# Shaping a nanobody against a muconolactone isomerase domain

The target is a muconolactone isomerase domain-containing protein from Pseudomonadota.

Target sequence: MAHTTSMPATPTTKILAIGTFPPGTDMQLVQSILPTEVRETAQLYLGGAIDQWYSLQDQPGVVFILNMTDVSQAHEMLEELPLGKAHLMTFSLLPIGPLKPLSKLF

Starting nanobody, numbered sequentially along the chain: EVQLVESGGGLVQAGESLRLSCAASGSIGEFFVEGWYRQPPGKQREGVAAIFFEDITVYAESVKGRFAISKANAKNTVYLQMNSLRPEDTAVYYCKVSTGGKQYWGQGTQVTVSS

Predicted starting complex, target first:
């Protein structure tokens, strides 16, 4: 069966950000920062940078869907939040976009 | 299904006050975000004020100290009290609510502030 295909590119339209705490993180210190952290992330939501906000359910952490396309700028923005400044939360950032046509993988 | 209806807009002079209301209808779960946004003439929509998780309020810097967001517990209604209005507050004002993954917008109410 002939099966040479290529996946068409789709544009980056959002960034998925996953914030977690490394092992050994002082969670008491995290708790002391959280009221300020929540207020500042709410400000980002009001300003339009955060589209959606979720808590991880199986571990401490957050997931943001960001209305941004530049990974470096998104990372800088998140590192300016209190938990980022304190070097307590680590962010993994993934550019995402419309679902590629899966039929072209075969 | 959620429908949002804004009311309370109008024409006022600078320095006056208006109170906007946003009534939600339909079967609604708990809202995680309830807020007001505005679109000034010829500009993009911008955030004005929001209530996050029932009790955390945030405001755009341009309206802090002049505007106050509040809600009525029993009526699924969100209010925006706008005091000391300025001509630059002229915009169509929209309410928005979020239930965790879905967002709902009202149709908008015009606020015009004359000098």

All structures and binding outcomes here are predictions from computer models of the two proteins together, not measurements.

## CDR1 and the target's Tyr45

What does Val33Ile do to the binder's CDR1, where valine rests against the target's Tyr45? Predicted affinity increases, making this the current lead. Isoleucine keeps the contact, and its extra carbon probably fits the ring more snugly. Elsewhere, the binder's Phe53 meets the target's Trp53, while framework Tyr37 loses touch with the target's Leu46.

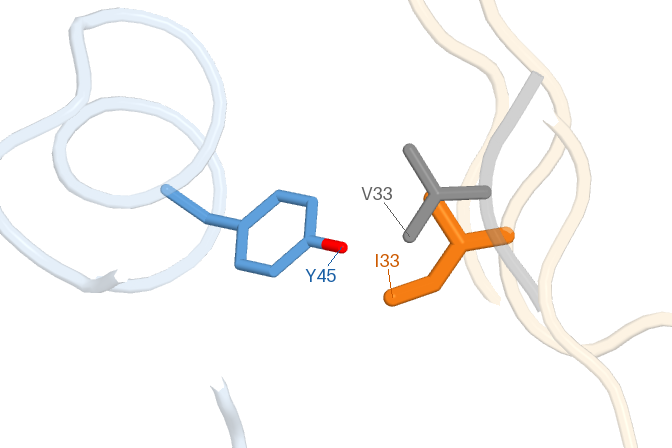
Val33Ile beside Tyr45, with the old side chain in gray, the new one in orange and target residues in blue. Throughout, dashed lines are the polar contacts of just the one model drawn; the description keeps to bonds found in a majority of the models.

## CDR2 along the target's helix

How does Val58Thr fare, given that this CDR2 valine lies against the target's Ala42 and Leu46? Predicted affinity falls sharply, and no reliable binding pose emerges. Threonine has nearly valine's shape, so the likely cost is placing a hydroxyl against a nonpolar patch with nothing to replace the water it sheds.

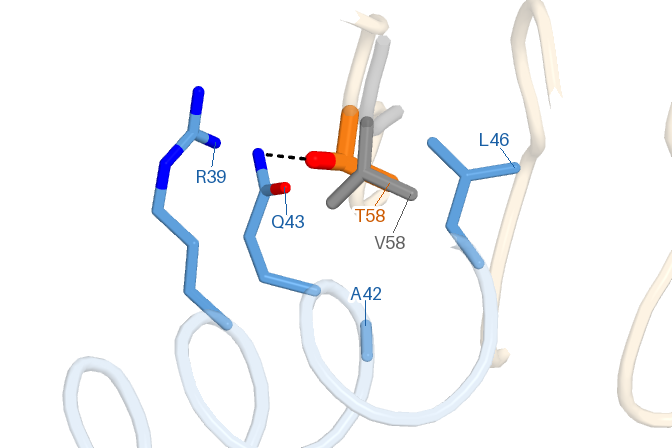
Val58Thr with the target's Arg39, Ala42, Gln43 and Leu46.

What about Phe53Val + Thr57Gln + Val58Leu? In the current lead, Phe53 touches the target's Val38 and Trp53, Thr57 makes a backbone hydrogen bond to Arg39, and Val58 covers Ala42 and Leu46. The modelled interface deteriorates badly. Val53 has no lasting contact, Gln57 only grazes Arg39, and Leu58 trades Leu46 for Arg39 while keeping Ala42. Any of these shifts could contribute.

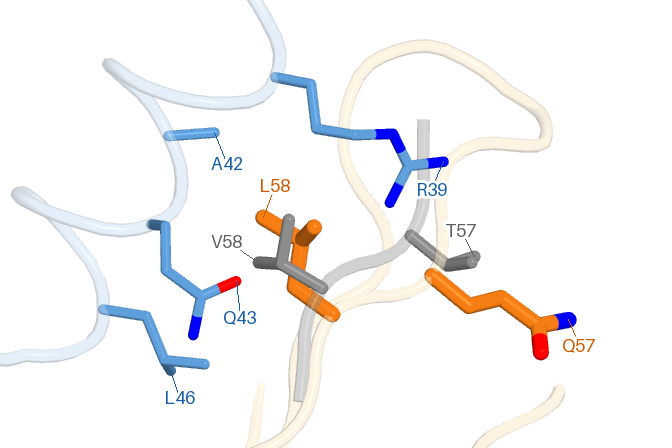
Val58Leu and Thr57Gln with the target's Arg39, Ala42, Gln43 and Leu46.

Next, what comes of Ile56Leu + Val58Trp, with Ile56 lying on the target's Val38 and Arg39, and Val58 on Ala42 and Leu46? Predicted binding is greatly reduced, with no dependable pose. Tryptophan is the more suspect change, since its double ring may not fit where valine sits.

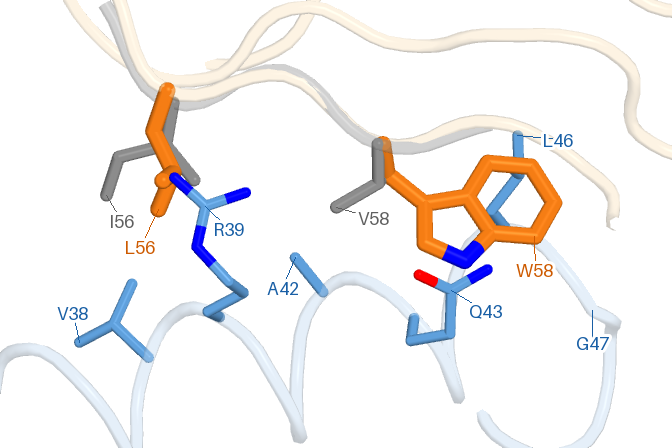
Val58Trp and Ile56Leu, overlaid on the earlier design's pose, with the target's Val38, Arg39, Ala42, Gln43, Leu46 and Gly47.

What happens with Phe53Pro + Ile56Leu + Ser98Val? Phe53 touches the target's Val38 and Trp53, Ile56 touches Val38 and Arg39, and Ser98 in CDR3 has no regular partner. Predicted affinity rises, and all three changes enter the current lead. Leu56 keeps isoleucine's contacts, Val98 brushes Tyr45, and Pro53 makes no consistent contact. Proline might stiffen the loop, but the contacts do not explain the gain. Leucine's acceptance here points further toward Trp58 as the previous trial's problem.

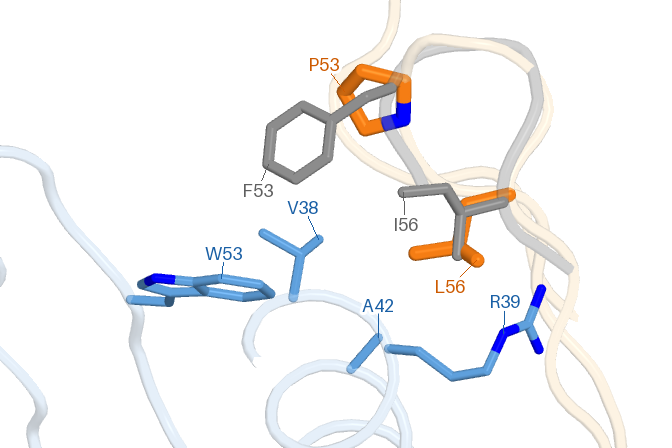
Ile56Leu and Phe53Pro with the target's Val38, Arg39, Ala42 and Trp53.

## CDR3 and the target's strand

Does Lys102Gly + Gln103Arg matter, when neither CDR3 residue holds a steady contact in the current lead? Predicted binding is improved, and both changes are carried forward. Arg103 forms a salt bridge with the target's Asp51 and lies against Gln52, while the binder's Val58 adds a contact with Gln43. Gly102 stays out of contact. The charge pairing is a plausible cause, though this trial cannot separate the two changes.

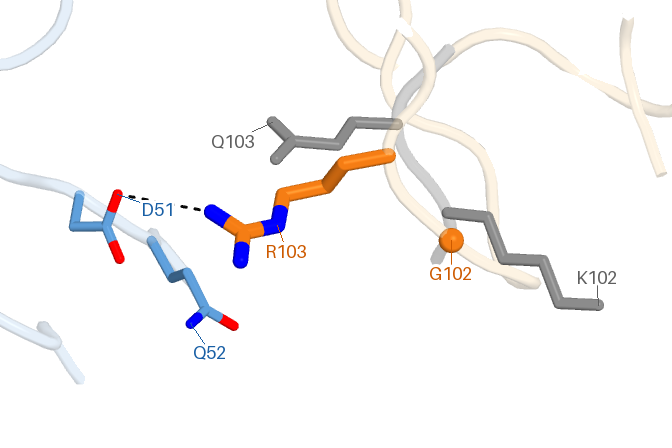
Gln103Arg and Lys102Gly with the target's Asp51 and Gln52.

What if Arg103Trp replaces the residue that pairs with the target's Asp51 and leans on Gln52? Predicted affinity decreases steeply. Tryptophan still touches Gln52 but cannot form the salt bridge, suggesting that bulk is no substitute for positive charge.

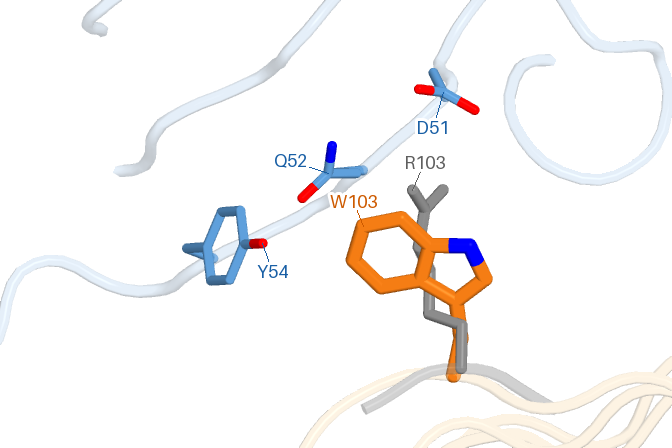
Arg103Trp with the target's Asp51, Gln52 and Tyr54.

## Across the three loops

How does the complex respond to Ala50Trp + Leu56Met + Arg103Ala? The binder's Ala50 just reaches the target's Leu46, Leu56 rests on Val38 and Arg39, and Arg103 engages Asp51 and Gln52. Predicted binding is much reduced, and the model finds no convincing pose. Alanine cannot keep the salt bridge, and tryptophan may crowd the helix, but the blame cannot be divided.

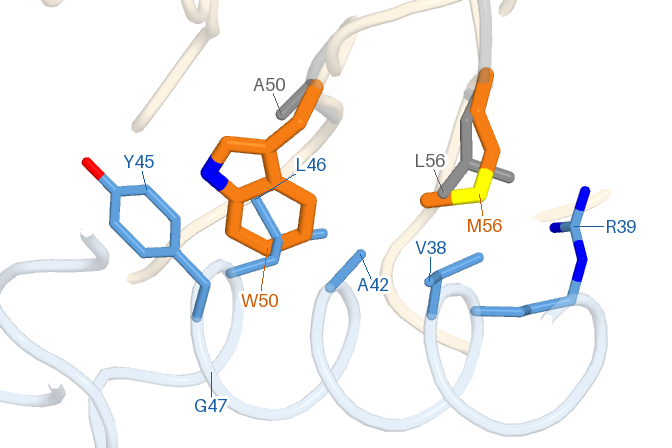
Leu56Met and Ala50Trp, overlaid on the earlier design's pose, with the target's Val38, Arg39, Ala42, Tyr45, Leu46 and Gly47.

Where does Phe32Glu + Thr57Ile + Gly101Ser lead? Of these binder residues, only Thr57 has a steady contact, its backbone hydrogen bond to the target's Arg39. Predicted affinity falls. Ile57 preserves that bond, and Glu32 and Ser101 stay clear of the target. The binder's Ile33 gains a contact with Trp53, but Tyr59 loses its backbone hydrogen bond to the target's Gln43, perhaps reflecting a small shift in seating.

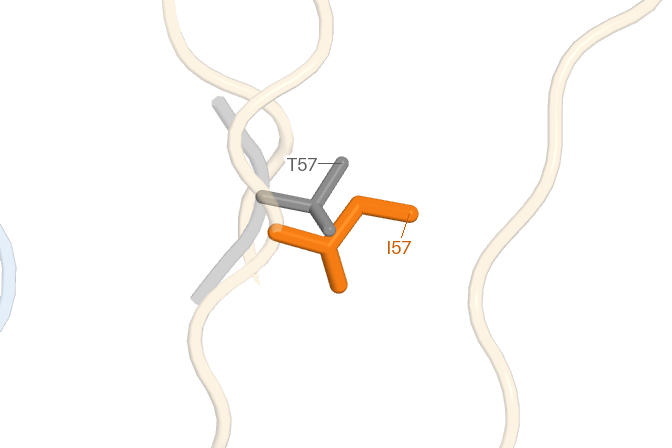
Thr57Ile, with no target residue near enough to be drawn.

And Ala50Tyr + Leu56Ala + Val98Ala? Ala50 and Val98 lightly touch the target's Leu46 and Tyr45 respectively, while Leu56 covers Val38 and Arg39. The modelled interface deteriorates severely, leaving no trustworthy pose. A large ring at 50 may obstruct the fit, and the two alanines offer less nonpolar surface, but neither effect is isolated.

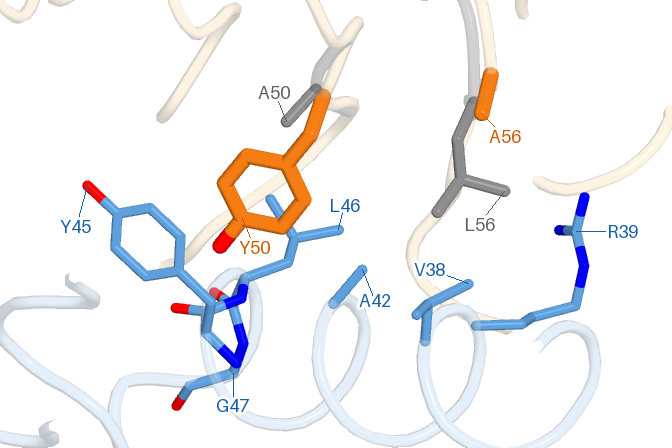
Leu56Ala and Ala50Tyr, overlaid on the earlier design's pose, with the target's Val38, Arg39, Ala42, Tyr45, Leu46 and Gly47.

What does Arg103Leu do at the site facing the target's Asp51 and Gln52? There is a large decrease in predicted affinity. Leucine holds on to neither residue. Together with the tryptophan result, this suggests the position needs arginine's reach and charge.

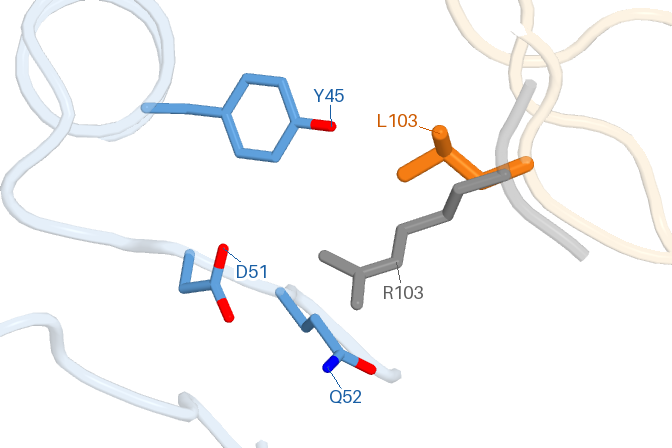
Arg103Leu with the target's Tyr45, Asp51 and Gln52.

## Around the target's aromatic rings

How does Phe52Leu affect CDR2, where phenylalanine nestles against the target's Ala42, Tyr45 and Trp53? Predicted binding is reduced. Leucine retains Ala42 and Trp53 but misses Tyr45, and the binder's Thr57 loses its hydrogen bond to Arg39. A broad, flat ring probably spans this site better than a branched chain.

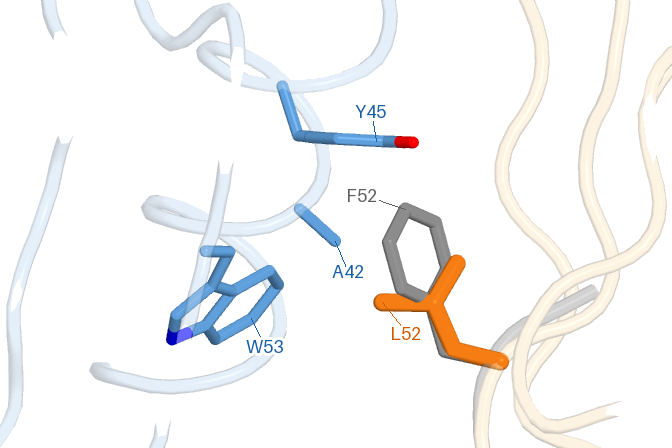
Phe52Leu with the target's Ala42, Tyr45 and Trp53.

What follows from Ile33Tyr, at the CDR1 residue resting on the target's Tyr45? Predicted affinity drops a long way, and no credible pose is found. The site seems to welcome the small step from valine to isoleucine but not a bulky ring tipped with a hydroxyl.

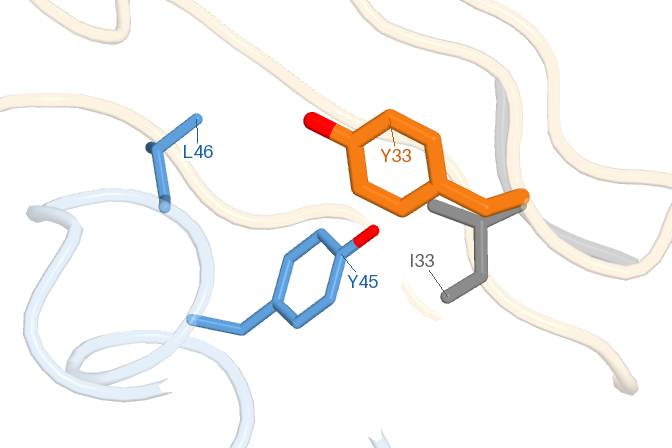
Ile33Tyr, overlaid on the earlier design's pose, with the target's Tyr45 and Leu46.

## CDR2 side chains and backbone

What is the effect of Ala50Ser + Leu56Asn + Thr57Asp? Ala50 skims the target's Leu46, Leu56 lies on Val38 and Arg39, and Thr57 bonds to Arg39 through the backbone. Predicted binding is heavily reduced, and the binder's placement becomes uncertain. Aspartate might in principle pair with Arg39, but making this stretch more polar probably sacrifices nonpolar packing.

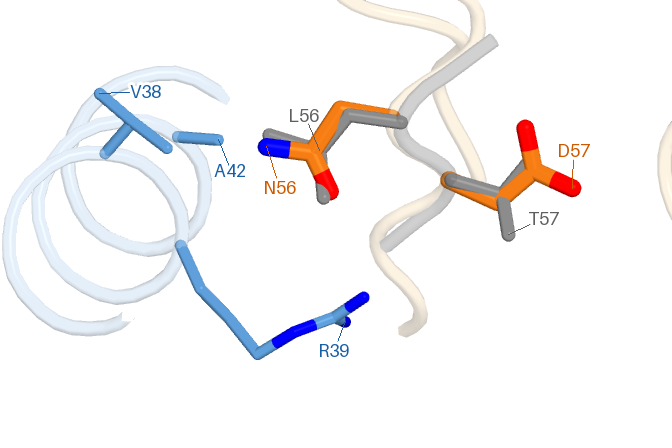
Leu56Asn and Thr57Asp, overlaid on the earlier design's pose, with the target's Val38, Arg39 and Ala42.

How about Phe52Ile + Thr57Glu + Arg103Gln? These positions supply the packing on the target's Ala42, Tyr45 and Trp53, the backbone bond to Arg39, and the contacts with Asp51 and Gln52. Predicted affinity falls substantially. Ile52 loses Tyr45, Glu57 hardly reaches Arg39, and Gln103 only brushes Tyr45 and Asp51. The binder's Leu56 also slips off Val38. The losses probably add up.

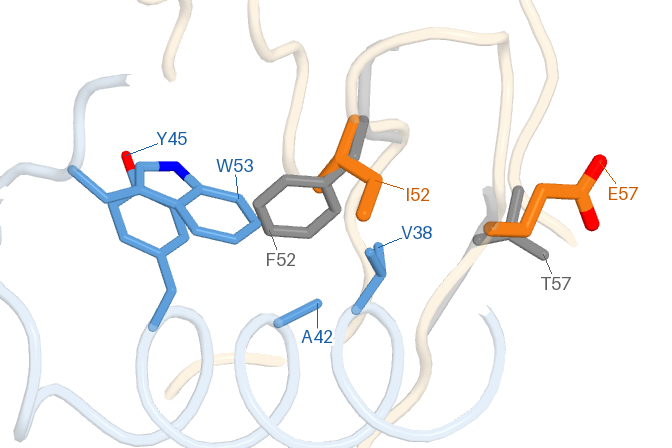
Phe52Ile and Thr57Glu with the target's Val38, Ala42, Tyr45 and Trp53.

What does Tyr59Lys mean for a binder residue whose backbone hydrogen-bonds to the target's Gln43? Predicted binding is essentially unchanged, so the current lead keeps tyrosine. Lysine makes the same bond, which likely explains why such a different side chain is tolerated.

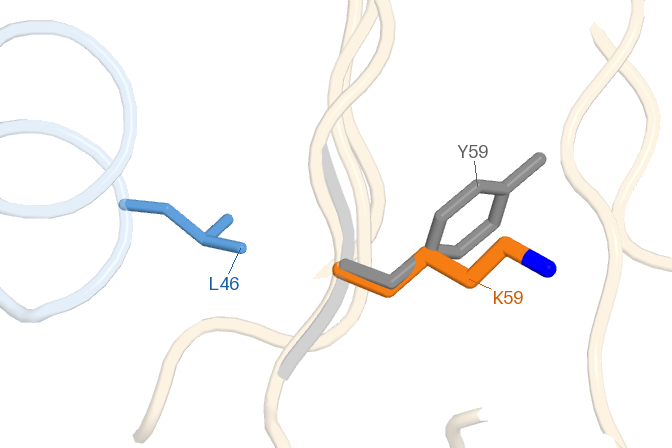
Tyr59Lys with the target's Leu46.

What results from Phe52Ile + Tyr59Ile, with Phe52 set against the target's Ala42, Tyr45 and Trp53, and Tyr59 bonded to Gln43? The modelled interface deteriorates markedly. Ile59 retains the backbone bond, but Ile52 merely grazes Val38 and Ala42, and the binder's Leu56 loses both Val38 and Arg39. Losing the ring at 52 is the likelier cause, although isoleucine is not tested alone at either position.

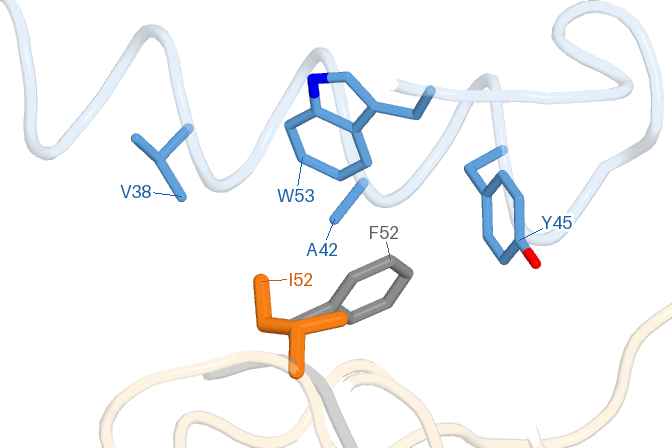
Phe52Ile with the target's Val38, Ala42, Tyr45 and Trp53.

## The base of CDR3

What does Lys96Trp bring where the binder's lysine hydrogen-bonds to the target's Tyr45? Predicted affinity decreases greatly. Tryptophan presses against Tyr45, and Arg103 now hydrogen-bonds to that tyrosine but loses its salt bridge with Asp51. The backbone bonds from Thr57 and Tyr59 to the target also disappear, suggesting that the bulky ring unsettles the whole interface.

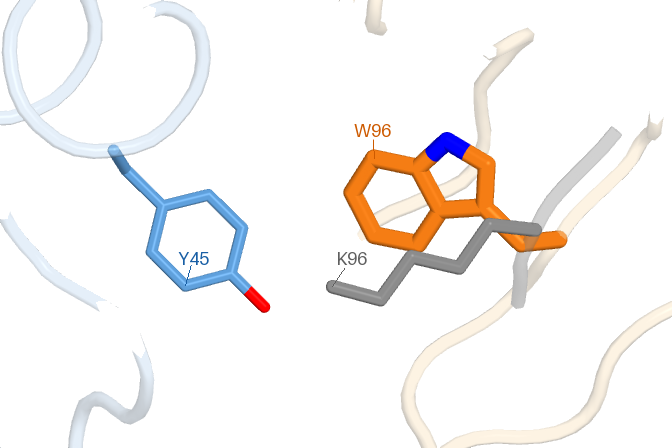
Lys96Trp with the target's Tyr45.

## What this target wants

The best design overall carries Val33Ile + Phe53Pro + Ile56Leu + Ser98Val + Lys102Gly + Gln103Arg. Its predicted binding is greatly improved over the starting nanobody, and its interface is modelled with confidence.

Final sequence: EVQLVESGGGLVQAGESLRLSCAASGSIGEFFIEGWYRQPPGKQREGVAAIFPEDLTVYAESVKGRFAISKANAKNTVYLQMNSLRPEDTAVYYCKVVTGGGRYWGQGTQVTVSS

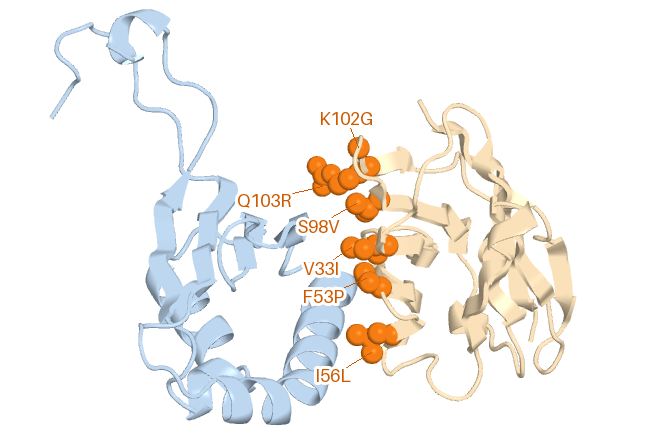
The whole final complex, with the target in pale blue, the binder in pale orange and side chains that differ from the start as orange spheres.

The predictions favor closely fitted nonpolar side chains against the target's helix: the binder's Ile33 on Tyr45, Leu56 on Val38 and Arg39, and Val58 on Ala42, Gln43 and Leu46. They favor an aromatic ring at binder position 52, spanning the target's Ala42, Tyr45 and Trp53. Framework Tyr37 also touches Leu46 in the final model, though no trial changes it.

Among polar contacts, they favor the binder's Arg103 paired with Asp51 and its Lys96 bonded to Tyr45. Binder positions 57 and 59 hold the target's Arg39 and Gln43 through backbone bonds. Position 59 accepts lysine as well as tyrosine, while threonine remains the safer choice at 57.

The models argue against large rings at 33 and 96, a hydroxyl at 58, and uncharged replacements at 103. Extra bulk at 58, changes to Ala50, and small or polar residues at 56 also look unfavorable, though that evidence comes only from combined changes.